# Designing a minibinder against a PqqD family protein

The target is a PqqD family protein from Novosphingobium sp. TH158: MAMTEHTRISRRETVVSADVSDDAILLDIDSGYFFQLNRTAARIWRLLETPQTLGELTHSLRSSFPADGDAIPADLHVFVADLVDRGIVVAAAG

The starting binder has 86 residues: SRKLDSKVLRKGVKLYFRMYEKDPEKLKRIVNAYKEEEESGDYYAVPFAKFLEQAREAAIEEEDEELLEGAEELLELLDEAVEESQ

This is the structural model for those sequences.
Amino acid sequence: MAMTEHTRISRRETVVSADVSDDAILLDIDSGYFFQLNRTAARIWRLLETPQTLGELTHSLRSSFPADGDAIPADLHVFVADLVDRGIVVAAAG
Amino acid sequence: SRKLDSKVLRKGVKLYFRMYEKDPEKLKRIVNAYKEEEESGDYYAVPFAKFLEQAREAAIEEEDEELLEGAEELLELLDEAVEESQ
């Protein structure tokens, strides 16, 4: 599926998580992997406590990381696509 | 190979136990003891068995009896799940 700013991202229900300082940890029992997310990835994960579009995620990240604003859409796309591929999040047409 | 710090390991062990208490049958589906760890610029992904081995090692080094008990119990549950899948 081609992702756009209107694509809705949500957490898959089978993934549990907890915060550790600025990082986050996830457990996906379906894949058998434990994940430690860095600060930026953890912020994205926290925003996904409720479903968000890619446009909404981009806006929130630019507010938090203004010096990196030009790179955020591409970096977000790569990260979200990776999480979709791993089955950690679900992407749906807006 | 990346080493997780003890704060992360303790939290991760508690998270695994929370999953076990909620749905013990799903924990038995974690049979990926020999999968490879993976790292990207955004995250470090560790198979269940490797995570638990790191937790056990850290618990021994730090003399953390609670973490050691938790890690060893989860390793035993993993071994049982692998046996049942064979």
């Amino acid at each position: 599926m081609a992702m756009t700013e209107h694509t809705r991202i949500s957490r898959r229900e089978t993934v549990v998580s907890a915060d550790v300082s600025d990082d986050a940890i996830l457990l996906d029992i379906d894949s058998g992997y434990f994940f430690q997310l860095n600060r930026t990835a953890a912020r994205i994960w926290r925003l996904l406590e409720t479903p968000q579009t890619l446009g909404e995620l981009t806006h929130s990240l630019r507010s938090s990381f203004p010096a990196d604003g030009d790179a955020i859409p591409a970096d977000l796309h790569v990260f979200v696509a990776d999480l979709v591929d791993r089955g950690i999040v679900v992407a749906a047409a807006g | 190979s990346r080493k997780l710090d003890s704060k992360v390991l303790r939290k991760g062990v508690k998270l695994y136990f929370r999953m076990y208490e909620k749905d013990p049958e799903k924990l038995k589906r974690i049979v990926n003891a020999y999968k490879e760890e993976e790292e990207s610029g955004d995250y470090y992904a560790v198979p269940f068995a490797k995570f638990l081995e790191q937790a056990r090692e850290a618990a021994i080094e730090e003399e953390d009896e609670e973490l050691l008990e938790g890690a060893e119990e989860l390793l035993e549950l993993l071994d049982e799940a692998v046996e049942e899948s064979q």

The site centers on a target strand running from Gly32 to Leu37, which pairs with the binder's second strand. On one side, the binder's first helix covers target Val16, Val20, Ile25 and Leu27. On the other lies a target helix bearing Phe79, Asp82 and Arg86. All structures and binding effects here are computed, not measured.

Is the target predicted to be bound less tightly after Ile30Ser? No, more tightly. Ile30, in the binder's second helix, rests against target Ile29 and Gly32, which the smaller serine only grazes. Binder Phe48 gains contact with target Leu27 and Phe34, so removing bulk may let that ring settle in. This variant becomes the current lead.

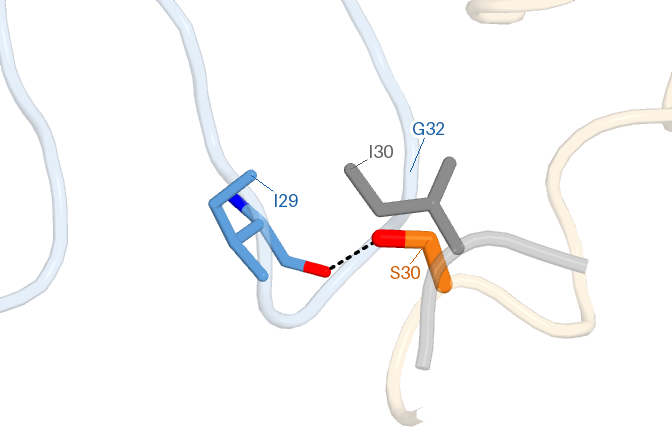
Ile30Ser beside target Ile29 and Gly32, with the old side chain gray, the new one orange and target residues blue. Dashes in these pictures mark polar contacts in a single prediction; some don't hold up in repeat predictions, and the text doesn't count them.

Any predicted binding penalty from Ser30Arg/Ala45Glu/Pro47Trp? Yes, a large one. In the binder's second strand, Ala45 and Pro47 lie against target Tyr33, and Ala45 also meets target Phe35. The variant cannot be placed reliably on the target. Larger side chains may crowd this close approach, but no single substitution can be blamed.

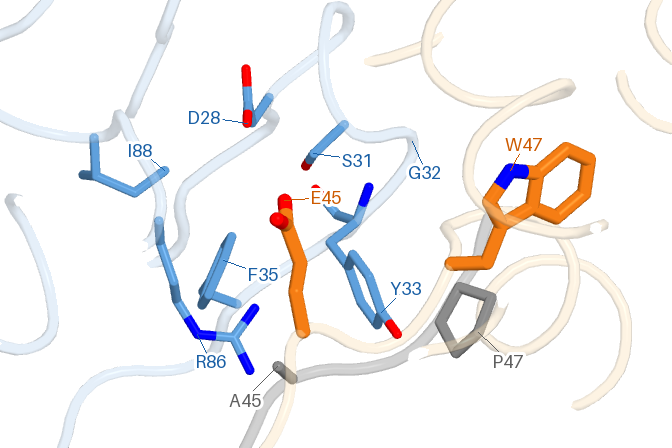
Pro47Trp and Ala45Glu laid onto the earlier pose, near target Tyr33 and Phe35.

Does Lys11Glu weaken or strengthen the modelled association? It does neither. Lysine in the binder's first helix touches target Ala18, Val20 and Ile25, while glutamate keeps only Val20. Neither the lost contacts nor the charge seems to matter much, and Lys11 stays.

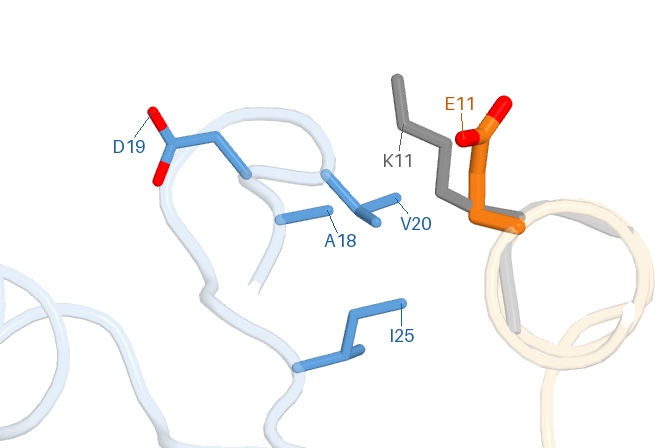
Lys11Glu with target Ala18, Val20 and Ile25.

Where does Glu38Val land in predicted binding relative to the current lead? On par, so it is not kept. Glu38, in the binder's first strand, forms a salt bridge with target Arg86 and a hydrogen bond with target Tyr33. Valine simply leans on Arg86, suggesting those polar bonds are replaceable.

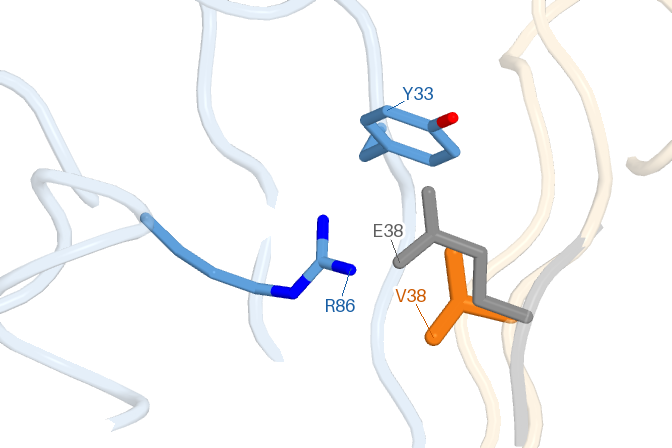
Glu38Val with target Tyr33 and Arg86.

Is tighter or looser binding expected after Val8Ile/Asp42Phe/Phe51Leu? Tighter. In the binder's first helix, Ile8 keeps target Phe34 and Gln36 and adds Val20 and Ile25. In the loop before the second strand, Phe42 retains the backbone hydrogen bond to target Asn38 and contact with Phe79, while also reaching Ala41, Asp75 and Val78. Leu51, in the third helix, meets target Phe34 as before.

A ring plausibly suits the largely nonpolar patch around target Phe79 better than a carboxylate does, though this round does not isolate that effect. All three substitutions join Ser30 in the current lead.

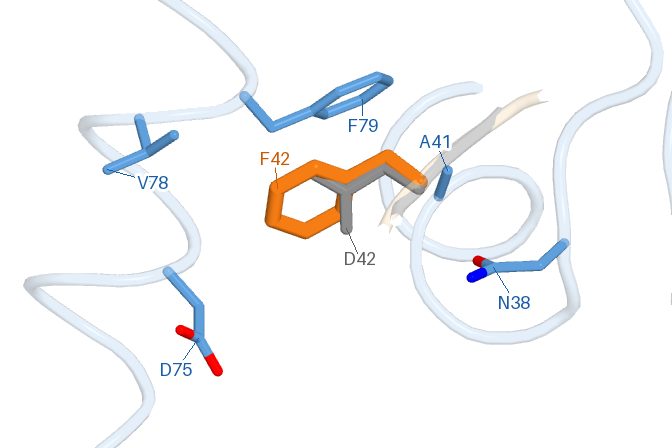
Asp42Phe with target Asn38, Ala41, Asp75, Val78 and Phe79.

Should we expect a looser hold on the target after Phe42His/Tyr43Met/Phe48Trp? Yes, much looser. His42 adds a hydrogen bond to target Asn38 but loses Asp75 and Val78. Met43, in the second strand, keeps nonpolar contacts but lacks tyrosine's hydrogen bonds to target Asp82 and Arg86. Trp48, in the third helix, holds on to target Gly32 but leaves Leu27, Ile29, Tyr33 and Phe34. Any of these losses could contribute.

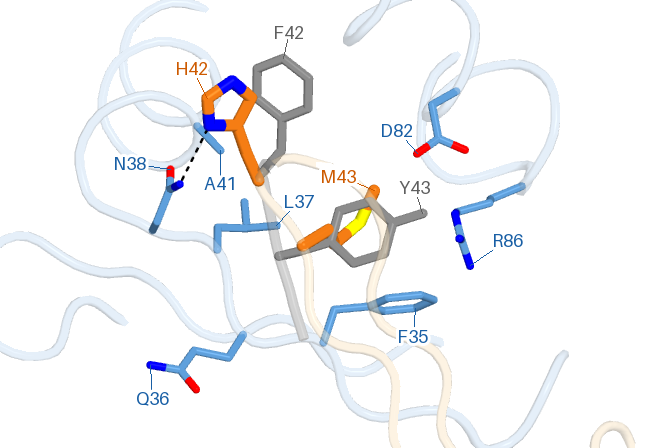
Tyr43Met and Phe42His with target Phe35, Asn38, Asp82 and Arg86.

Does Ser30Ile/Phe42Asp/Leu51Phe carry a computed binding penalty? Yes, a heavy one. This round restores the starting sequence except for Ile8. Ile30 cannot make the hydrogen bond that Ser30 now offers the backbone of target Ile29. Asp42 gives up target Ala41, Asp75 and Val78, while Phe51 still touches target Phe34. Ile8 alone evidently cannot sustain the gains.

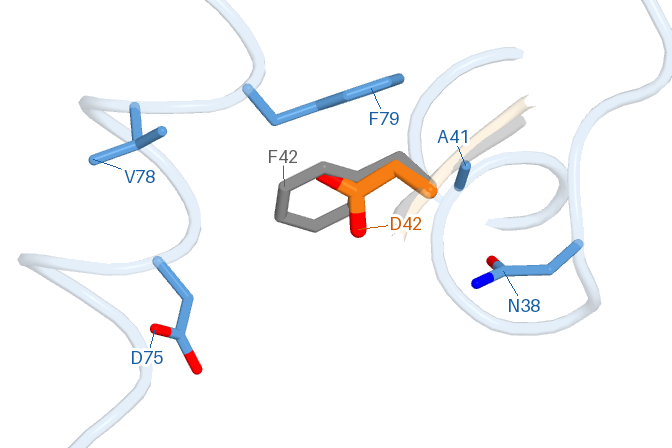
Phe42Asp with target Ala41, Asp75, Val78 and Phe79.

Is Tyr44Lys predicted to weaken or strengthen the association? It weakens it. Both residues make the same backbone hydrogen bond to target Gln36, so their direct contacts do not explain the result. Binder Val46 loses its packing against target Phe34, hinting that tyrosine, a good strand former, helps seat the second strand.

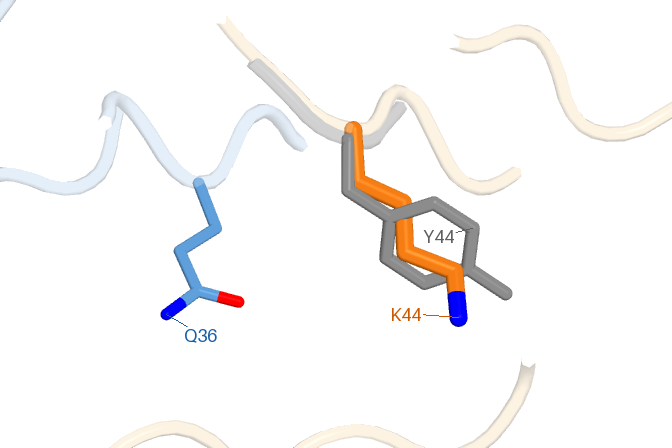
Tyr44Lys with target Gln36.

Where does Tyr43Ile stand against the current lead in modelled binding? Far below it. Isoleucine keeps target Phe35 and Leu37 and adds Phe79, but loses the packing and hydrogen bonds with Asp82 and Arg86. As with methionine, nonpolar contact seems insufficient at a spot where tyrosine supplies both a ring and a hydroxyl.

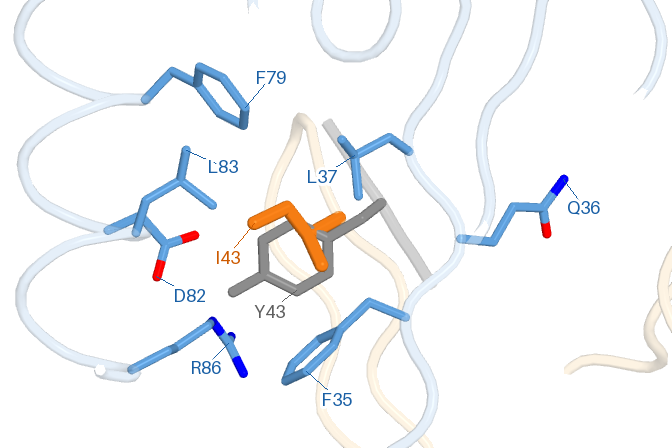
Tyr43Ile with target Phe35, Leu37, Phe79, Asp82 and Arg86.

Tighter or looser predicted binding after Phe48Ala? Much looser. The backbone hydrogen bond to target Gly32 survives, but the ring's contacts with target Leu27, Ile29, Gly32, Tyr33 and Phe34 vanish. A methyl group probably leaves this hydrophobic nook unfilled.

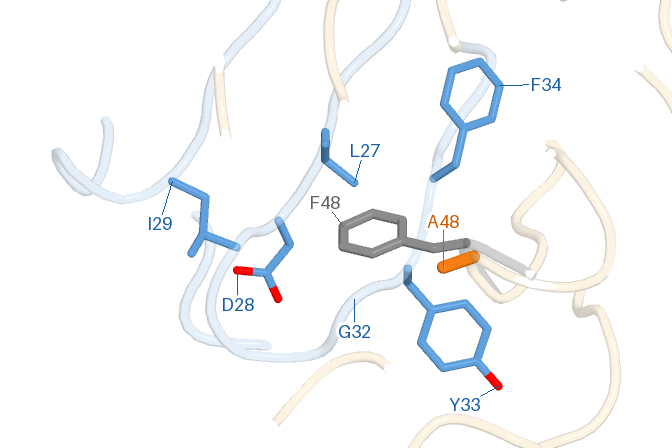
Phe48Ala with target Leu27, Ile29, Gly32, Tyr33 and Phe34.

Will the modelled grip on the target loosen after Leu51Ile? Yes, it loosens. Both isomers touch target Phe34, but binder Lys7 loses target Val20 and Ser21, and binder Leu15 loses target Leu27. Branching nearer the backbone may disturb how the third helix supports the first.

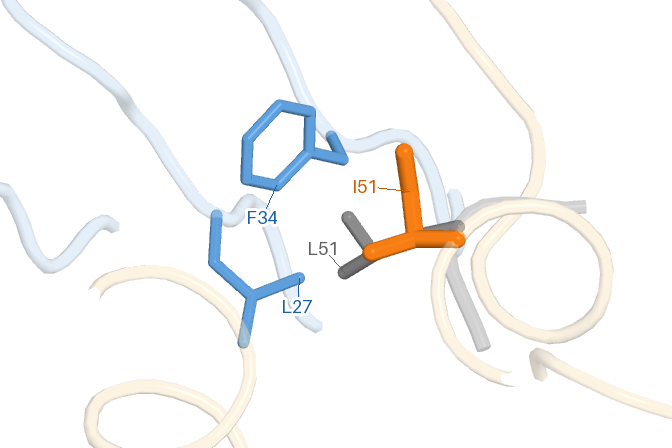
Leu51Ile with target Leu27 and Phe34.

Any expected cost to binding from Phe42Ala/Phe48Leu/Leu51Tyr? Yes, a steep one. Ala42 keeps its backbone bond and target Phe79 but cannot reach Ala41, Asp75 or Val78. Leu48 falls short of target Leu27 and Ile29, while Tyr51 stays against target Phe34. Losing the rings at 42 and 48 is a plausible cause, though Tyr51 may share the blame.

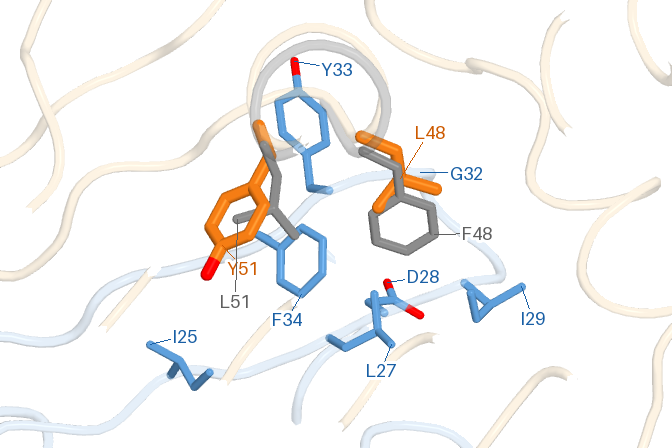
Phe48Leu and Leu51Tyr with target Leu27, Ile29, Tyr33 and Phe34.

Does Tyr16Leu weaken or strengthen the computed association? Neither. Tyrosine in the binder's first helix only brushes target Leu27, and leucine makes fuller contact to no evident benefit. Binder Leu15, Met19 and Phe48 may already cover that residue well enough. Tyr16 stays.

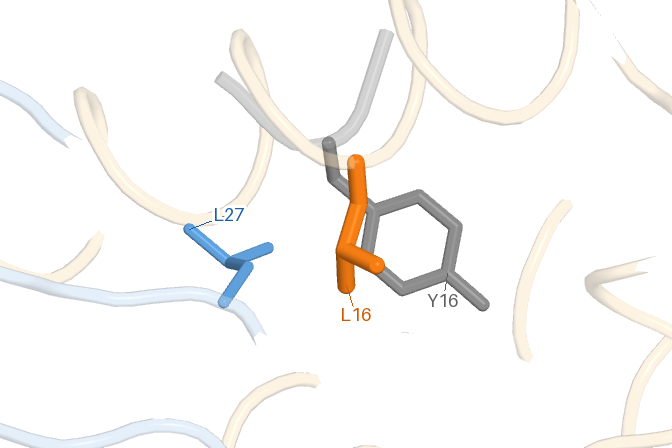
Tyr16Leu with target Leu27.

Where do the predictions put Tyr34Glu relative to the current lead? Level with it. This binder loop residue skims target Tyr33 as tyrosine and has no lasting target contact as glutamate. It probably has little to lose, and the substitution is not carried forward.

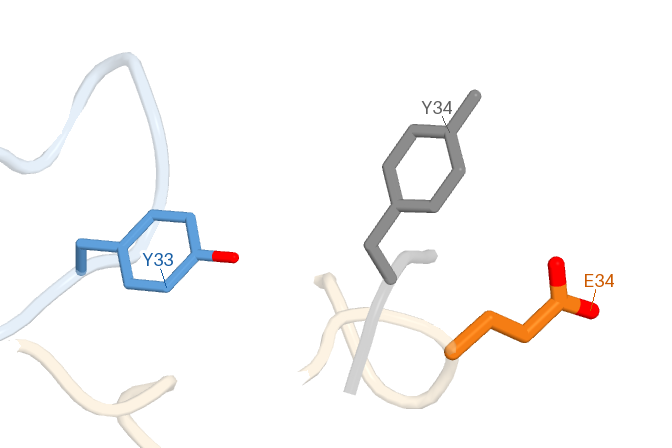
Binder Tyr34Glu with target Tyr33.

Is modelled binding tighter or looser after Ile8Arg/Leu15Trp/Ala45Ser? Looser. In the current lead, Ile8 and Leu15 together cover a surface that includes target Val16, Val20, Ile25, Leu27 and Phe34. Neither replacement finds a stable contact, and the binder shifts position. Ser45 keeps target Phe35 but loses Tyr33. Charge and extra bulk may unseat the first helix, although the three effects cannot be separated.

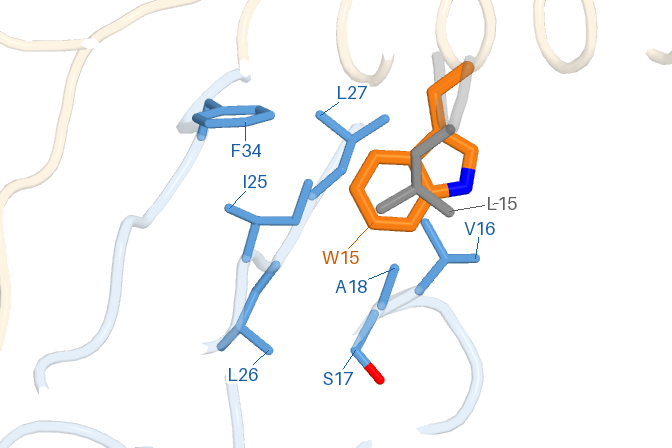
Leu15Trp with target Val16, Ser17, Ile25 and Leu27.

Is the target expected to be held less tightly after Asp5Pro? No, about equally tightly. Aspartate in the binder's opening loop has no consistent partner on the target, and proline scarcely reaches target Gln36. The position appears peripheral, and the current lead is unchanged.

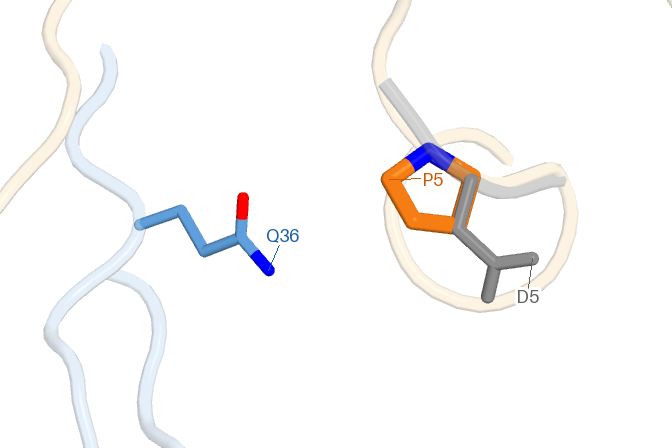
Asp5Pro with target Gln36.

The best design overall carries Val8Ile/Ile30Ser/Asp42Phe/Phe51Leu and is predicted to bind far better than the start: SRKLDSKILRKGVKLYFRMYEKDPEKLKRSVNAYKEEEESGFYYAVPFAKLLEQAREAAIEEEDEELLEGAEELLELLDEAVEESQ

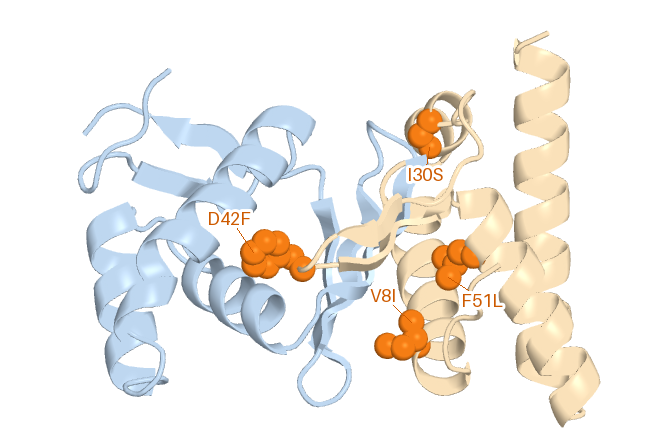
The final complex, with the target pale blue, the binder pale orange and side chains that differ from the start as orange spheres.

For this target, the predictions favor a binder strand paired with the target's own, with aromatic side chains at both ends. The clearest cases are binder Tyr43, which lies on target Phe35 and Leu37 while hydrogen bonding to Asp82 and Arg86, and binder Phe48, which fills the space by target Leu27, Ile29 and Phe34. Single substitutions also favor serine over isoleucine at binder position 30, tyrosine over lysine at 44, and leucine over isoleucine at 51.

Combined substitutions suggest, less firmly, phenylalanine at binder position 42, medium aliphatic side chains at 8 and 15, and compact residues at 45 and 47. Positions 5, 11, 16, 34 and 38 tolerate the changes tried. The predictions argue against removing the rings at 43 and 48 and, more tentatively, against putting charge or excess bulk where the binder already fits closely over the target's nonpolar surface.